# Designing a minibinder for L-threonylcarbamoyladenylate synthase

A tryptophan projects from one of the target's helices, offering a broad ring for hydrophobic contact and an NH for hydrogen bonding. The target is L-threonylcarbamoyladenylate synthase from a Gammaproteobacteria bacterium, and its partner here is a 72-residue minibinder with three helices.

Target sequence: MLASQVSQATVILQYGGVVAYSTETVLGLGCDPNNQQAVNRILWLKNRAIENGLIMLVNNIVSLQQYTTSLTAEQVASISSAENTTWLIPANDQAPSWMLGKHETLAMRITQHPTANPLSAATHGIVSTSANVSSYKILADQDEVRDWFGPHVDYIIVGETGSSVPSKIIDLITGEKLR

Starting binder: QKKKDYYDDDYDDGKKKTLEEHLENFIKQAKNFLKKAKNLEDLEFLFEMLPYSLPLFKKIKKKKEEEEKEKQ

Structure prediction before any mutation:
């Protein structure tokens, strides 16, 4: 059941679709972060300003390093050991500029969630943003997603959401905790 | 102070925009998109998404009206 849904969502992501999917935190919207049109679709659905930047989920530390400047062993250890943490990391020229918005860093989190992890691998990262119109409540289930977004979310993958606790956000270089 | 406007995360903090603020942001986004549009595919995207936007704003307006009545 889940493996079949992941396979279908993977194909949709690879062709530039938008999916709703469960994460460790909340029900999210995702797409291939390297597909500008797909990212623009998510921004349009959420009525979200592009200059704020977007969080990218990746499936492991190796995938994360494909978008970043060189990391020290200590930085790698910090990222790898953290739980529920989004890191603001200096980006290299492989990082899509629309994911950074007006920032110099890319916001990234490594996910081990059984749904989000394989989806993130399919497109070399996956956009992670809450499933809601900006500044409105986060939608709780697929019925609400279908009600609000209908035909503009191409697939909804059923899974269990983890805690509702938002990720920490930490600047990798300065150590500043934004949240 | 935190720079919340720079990294909107997985959560909304519960702050609500007025319908007018939502419309202003939408119009700003649409104008910016049109200024950067380079090809037919960009225009096709805009025309695909515009019909979605009106039902969405009607739903937002309806929800805000329901919330105001419940508080009165």
């Amino acid at each position: 059941m889940l493996a079949s849904q992941v396979s279908q969502a993977t194909v949709i992501l690879q062709y530039g679709g938008v999916v709703a999917y469960s994460t460790e935190t909340v029900l999210g919207l995702g797409c291939d972060p390297n597909n500008q049109q797909a990212v623009n679709r998510i921004l349009w659905l959420k009525n979200r300003a592009i200059e704020n930047g977007l969080i990218m989920l990746v499936n492991n530390i190796v995938s994360l390093q494909q978008y970043t400047t060189s990391l020290t062993a200590e930085q790698v250890a910090s990222i790898s050991s953290a739980e529920n943490t989004t890191w603001l990391i200096p980006a290299n020229d492989q990082a899509p500029s629309w994911m950074l918005g007006k920032h110099e860093t890319l916001a990234m989190r490594i996910t081990q969630h059984p749904t989000a992890n394989p989806l993130s691998a399919a497109t070399h990262g996956i956009v992670s943003t809450s499933a809601n119109v900006s500044s409105y409540k986060i939608l709780a289930d697929q019925d609400e997603v279908r009600d609000w977004f209908g035909p503009h979310v191409d697939y909804i993958i059923v899974g269990e959401t983890g805690s509702s606790v938002p990720s920490k956000i930490i600047d990798l270089i300065t150590g500043e905790k934004l949240r | 102070q935190k720079k919340k406007d720079y990294y909107d995360d997985d959560y909304d903090d519960g702050k609500k925009k007025t319908l007018e603020e939502h419309l202003e942001n939408f119009i700003k986004q649409a104008k910016n998109f049109l200024k950067k549009a380079k090809n037919l595919e960009d225009l096709e995207f805009l025309f695909e998404m515009l019909p979605y936007s009106l039902p969405l704003f009607k739903k937002i307006k309806k929800k805000k009206e329901e919330e105001e009545k419940e508080k009165q």

That tryptophan is W44, and binder residues F26, F45, L46, M49 and S53 surround it at the start. The binder's third helix continues past target W148, while the loop after its first helix lies near target R48 and S135. Each mutant is made from, and compared with, the best design so far, called the incumbent. All structures and outcomes come from computed models of the interface, not from measurement.

1. What happens with H22S in the binder's second helix and E48I in its third? Predicted affinity holds about level, and the starting design remains the incumbent. Serine keeps the backbone hydrogen bond to target N47 and adds a hydrogen bond to target S134. Isoleucine gives up a salt bridge with target R41 and only grazes target H152. Gain and loss may offset each other.

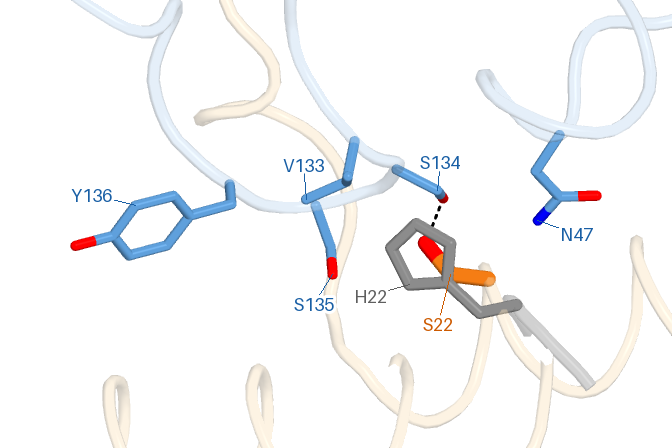
H22S near target N47, S134 and S135, with the old side chain gray, the new one orange and target residues blue. The close-ups each come from a single predicted structure, whose polar contacts are dashed; the discussion ignores those that don't recur across predictions.

2. How does the binder fare with K16Y in the loop and Y52F in the third helix? Predicted affinity increases, and this mutant becomes the incumbent. Where lysine only brushed target S135, tyrosine lies across target S135, Y136 and K137. Binder F52 loses tyrosine's hydrogen bond to the backbone of target L45, but still touches target L45 and H152 and now reaches F149. Both rings plausibly bury more surface, though neither change can be credited alone.

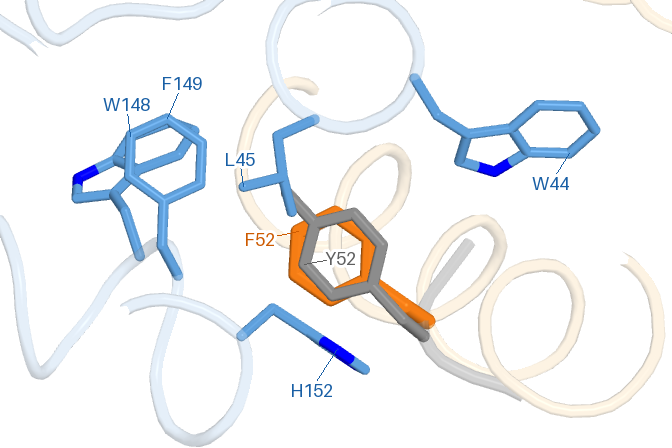
Y52F among target L45, F149 and H152.

3. What about D12L in the loop with E67K late in the third helix? Predicted affinity falls sharply. In the incumbent, D12 rests against target I138 and E67 forms a salt bridge with target K137. The mutant cannot be placed reliably, so its contacts are unknown. A lysine facing that target lysine could be repelled, but the loop change may also contribute.

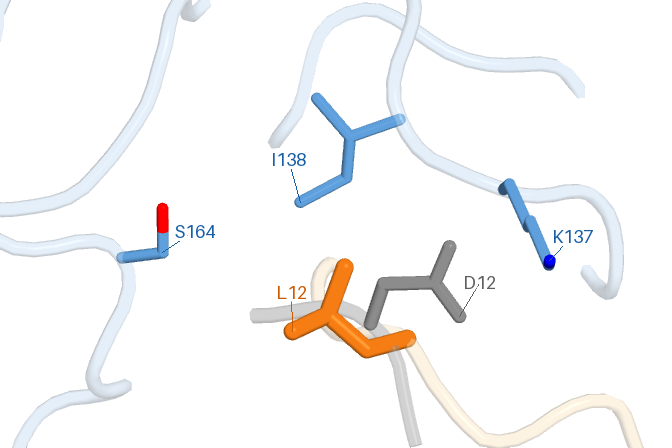
D12L with target K137, I138 and S164.

4. What follows from Y6V in the first helix together with E67A? The mutant underperforms badly in silico. Binder Y6 had leaned on target L88 and H103, and E67 had paired with target K137. Valine is smaller than tyrosine and alanine cannot form a salt bridge, but with no dependable model of the complex, the cause stays open.

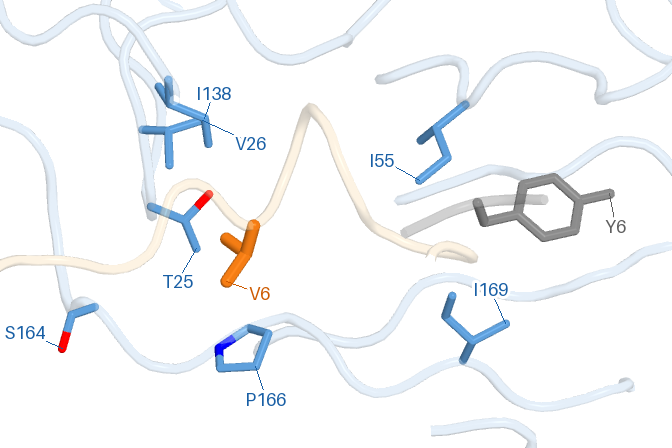
Y6V laid onto the earlier design's pose, with target I55, P166 and I169.

5. How does the third helix respond to L56F? Predicted affinity decreases steeply. Binder L56 sits against target V133 and W148, whereas the phenylalanine mutant finds no convincing placement. Since this change comes alone, a reasonable inference is that the space suits a branched leucine and is too tight for a rigid ring.

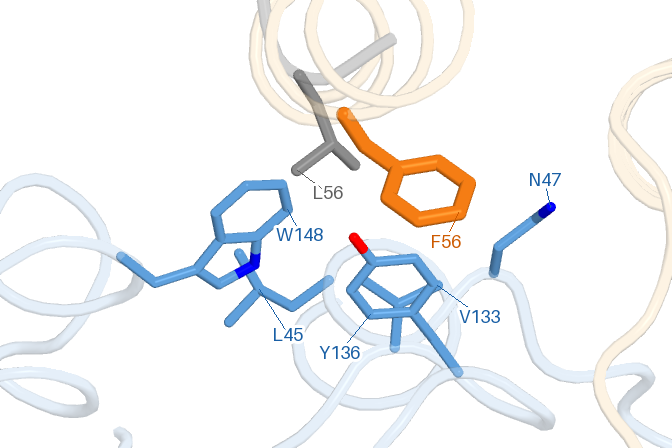
L56F beside target V133, Y136 and W148.

6. What does Y6G do? Predicted affinity is essentially unchanged, and the incumbent stays. The ring's contacts with target L88 and H103 give way to a backbone hydrogen bond to target R48. Binder Q29 also bonds to that arginine's backbone, and binder E48 pairs with target R41. These polar gains may compensate for the missing ring.

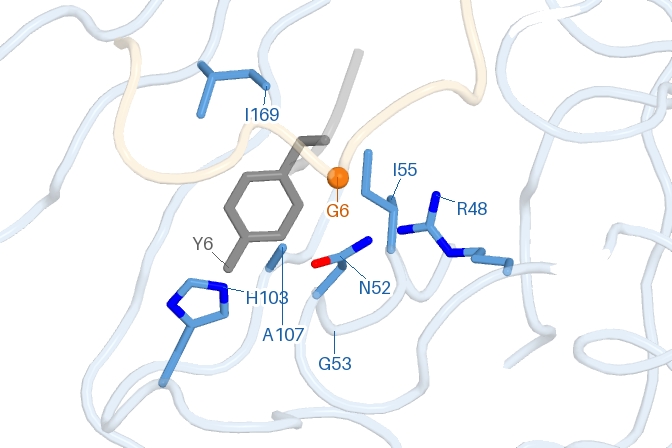
Y6G with target R48, H103 and A107.

7. And Y6H, at the same position? This mutant underperforms in silico. Histidine only skims target H103, where tyrosine engaged both it and target L88, and binder E67 loses its salt bridge with target K137. Because glycine is tolerated, smaller size alone cannot explain the result. Histidine perhaps sheds contacts without allowing replacements.

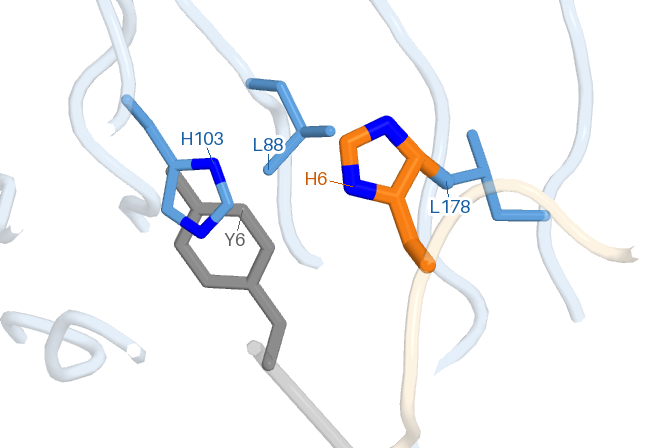
Y6H near target L88, H103 and L178, with the old binder laid onto the new pose.

8. What is the effect of K63V in the third helix? Predicted affinity falls. Lysine had stretched along target W148, while valine touches target Y136 instead, and the bridge from binder E67 to target K137 disappears. Lysine's long hydrocarbon stem can cover an aromatic ring, and valine probably lacks the reach.

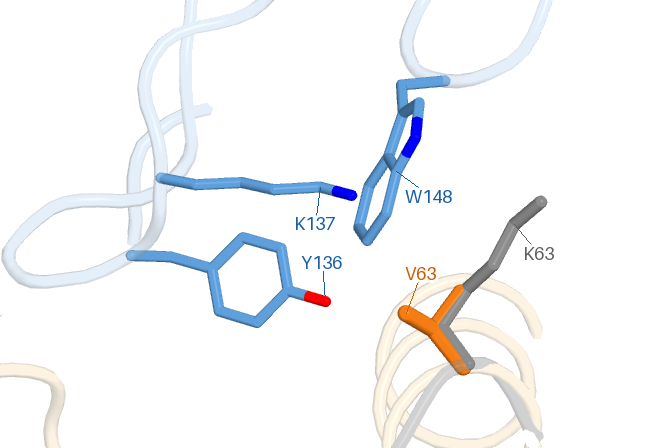
K63V beside target Y136, K137 and W148.

9. How does K63R compare with the incumbent? It underperforms in silico. Arginine preserves lysine's contact with target W148 and adds a salt bridge to target E144, but brings its positive charge close to target K137. Repulsion may outweigh the new pairing, so a salt bridge is best judged along with its neighbors.

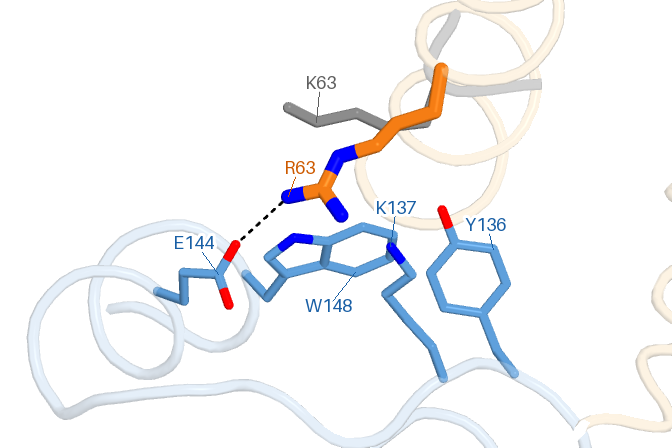
K63R among target K137, E144 and W148.

10. What comes of Y16L in the loop plus F45W in the third helix? There is a large decrease in predicted affinity. The incumbent's Y16 covers target S135 through K137, and its F45 fits against target N40, R41 and W44. No trustworthy arrangement emerges for the mutant. Leucine may cover too little, tryptophan may crowd the target helix, or both.

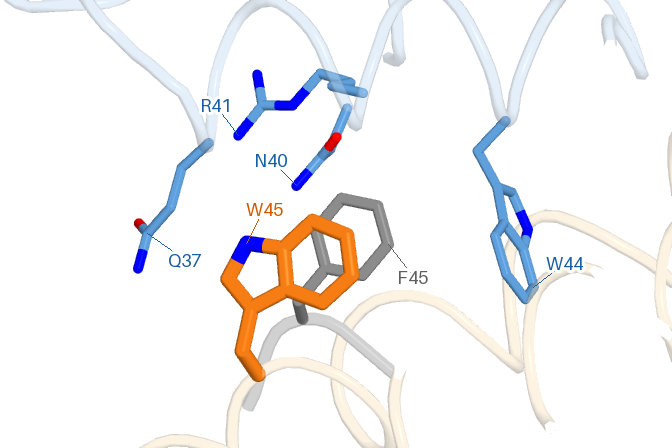
F45W with target Q37, N40, R41 and W44.

11. Where does the loop change D10L lead? Predicted affinity decreases. Aspartate's salt bridge with target R179 is replaced by leucine's contacts with target L54 and A107 and a backbone hydrogen bond to target R48. The binder shifts, however, separating its D9, Y11 and Y16 from target R48, P166 and S135, respectively. The new hydrophobic contact seems to come at the expense of the surrounding loop.

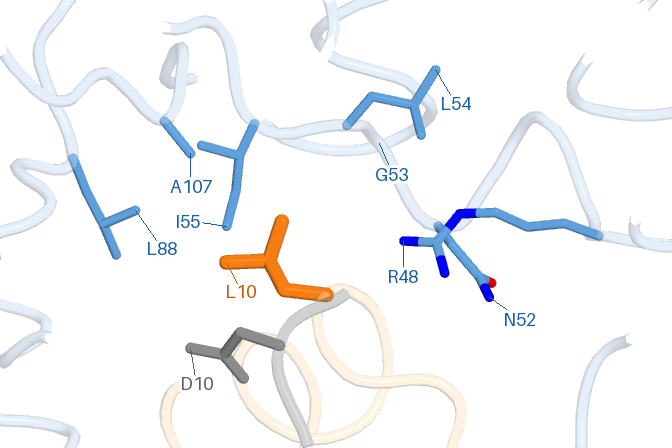
D10L near target R48, L54 and A107, with the old binder laid onto the new pose.

12. What does S53M do in the middle of the third helix? Predicted affinity rises, making this mutant the incumbent. Serine had hydrogen-bonded to target W44, and methionine lies against the same residue. Binder F57 also meets target N47, binder E48 regains its bridge to target R41, and binder E67 bonds to target Y136. A flexible nonpolar chain apparently suits this tryptophan better than a small hydroxyl group does.

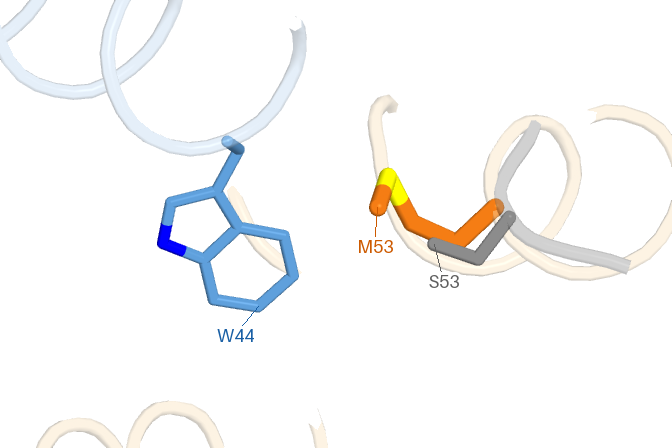
S53M beside target W44.

13. How do K15I in the loop and F52L in the third helix work out? The pair underperforms in silico. Binder position 15 loses only a glancing touch on target S135. Binder L52 keeps contact with target H152 and adds a backbone hydrogen bond to it, but no longer reaches target L45 or F149. That hydrophobic loss is the likelier cause, although it is not isolated.

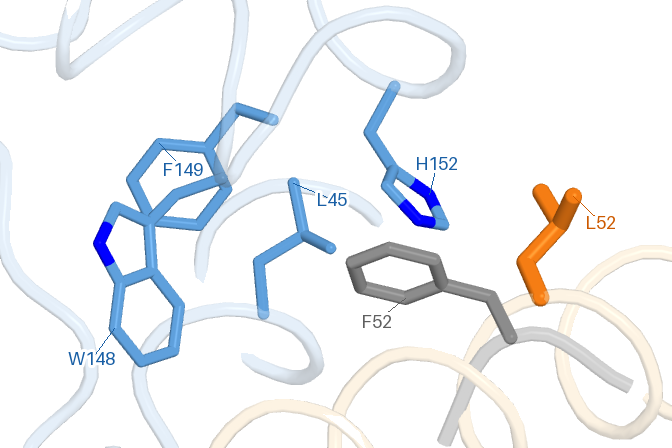
F52L with target L45, F149 and H152.

14. What if F33I in the second helix accompanies F52Y? Predicted affinity falls a long way. Isoleucine still touches target W44, as phenylalanine did, but binder L50 loses its contact there. Binder Y52 retains target H152 while losing target L45 and F149. Its hydroxyl may sit poorly in this nonpolar patch, though thinner coverage of the tryptophan could matter too.

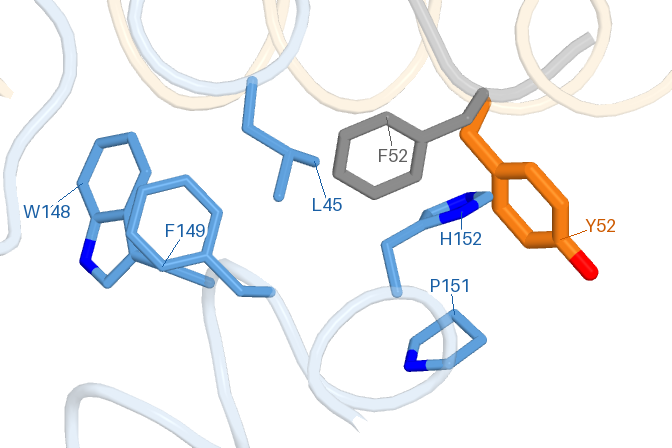
F52Y among target L45, F149, P151 and H152.

15. What results from K3R in the first helix and N32E in the second? Predicted affinity hardly moves, and neither change is kept. Binder K3 had rested on target L178, and binder N32 had just reached target E51. Neither replacement holds a lasting contact, suggesting that those interactions contribute little.

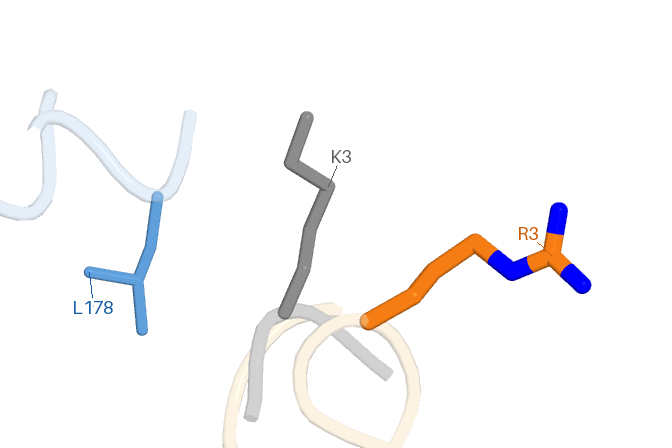
K3R with target L178.

16. How does K59P in the third helix fare? In silico, it underperforms by a wide margin. Lysine had lain against target D147 and W148, forming a salt bridge with the aspartate, and the mutant has no reliable position on the target. Proline removes the charge and lacks the backbone NH that a helix needs, so both the contact and the helix may suffer.

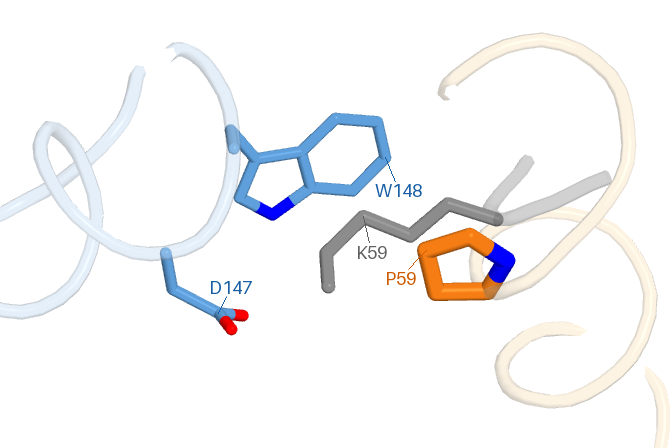
K59P laid onto the earlier design's pose, beside target D147 and W148.

17. What do Q1M at the binder's tip and N25Q in its second helix bring? This mutant outperforms the incumbent in silico and replaces it. Position 1 makes no persistent target contact before or after. Binder Q25 trades asparagine's hydrogen bond to the backbone of target N47 for close contact with target N47 and A49, while binder D9 gains a salt bridge with target K46. Glutamine's extra reach is a plausible explanation, but the changes are not tested separately.

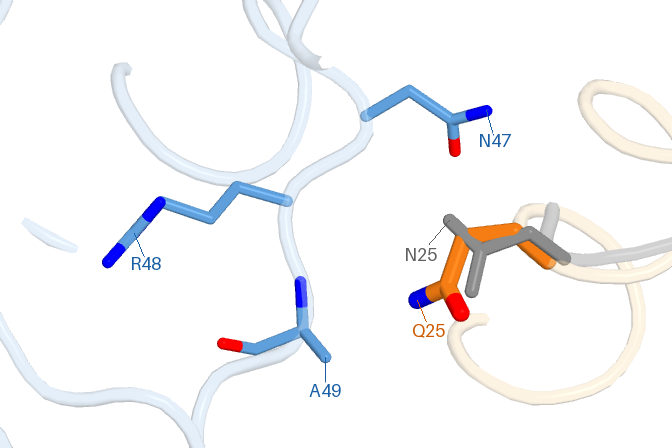
N25Q near target N47, R48 and A49.

18. What happens when K17M in the loop joins E67D? Predicted affinity stays about the same, and the incumbent stands. Methionine keeps lysine's close contact and backbone-to-backbone hydrogen bond with target S135, losing a further hydrogen bond to it. Binder D67 forms a salt bridge with target K137, which E67 now only brushes, but binder Q25 swaps its close contacts for a hydrogen bond. The exchanges appear to balance.

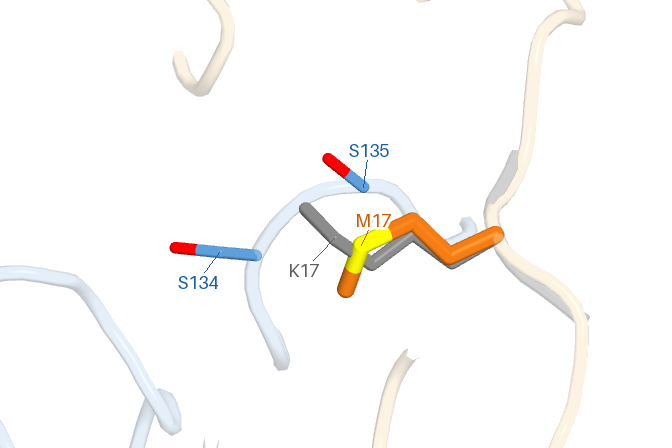
K17M beside target S134 and S135.

The best design overall is mutant 17, which carries Q1M, K16Y, N25Q, Y52F and S53M and far outperforms the starting binder in silico, with a confidently predicted interface.

Final binder: MKKKDYYDDDYDDGKYKTLEEHLEQFIKQAKNFLKKAKNLEDLEFLFEMLPFMLPLFKKIKKKKEEEEKEKQ

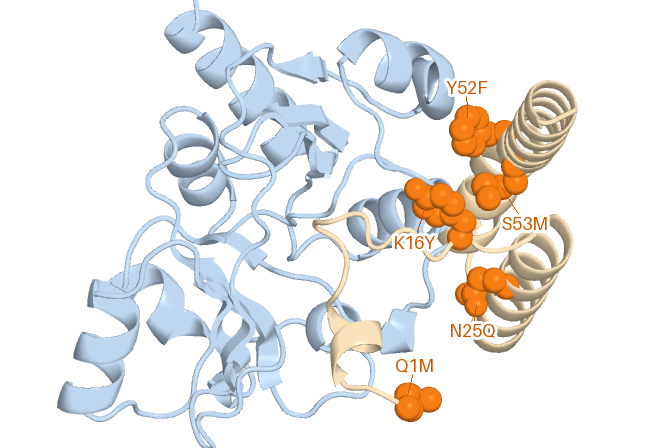
The whole final complex, with the target pale blue, the binder pale orange and side chains that differ from the start as orange spheres.

What, then, does this target want? The predictions favor a nonpolar surround for target W44, supplied by binder F26, F33, F45, M49, L50 and M53. Methionine at 53 has the clearest support, since it raises predicted affinity on its own. Along the binder's third helix, they favor leucine at 56 against target V133 and W148, and lysines at 59 and 63 lying along that ring, with the former paired to target D147. Phenylalanine at binder position 52 appears to suit target L45, F149 and H152, though all the evidence comes from paired changes.

Elsewhere on the binder, the models favor aspartate at 10 facing target R179 and, with the same caution about pairs, tyrosine at 16 across target S135 to K137 and glutamine at 25 beside target N47 and A49. Binder positions 3, 17, 22, 32 and 48 appear more forgiving. The predictions argue against a bulky ring at 56, proline at 59, valine or arginine at 63, histidine at 6 and leucine at 10. Less certainly, they also discourage enlarging the ring at 45 or removing the negative charge at 67.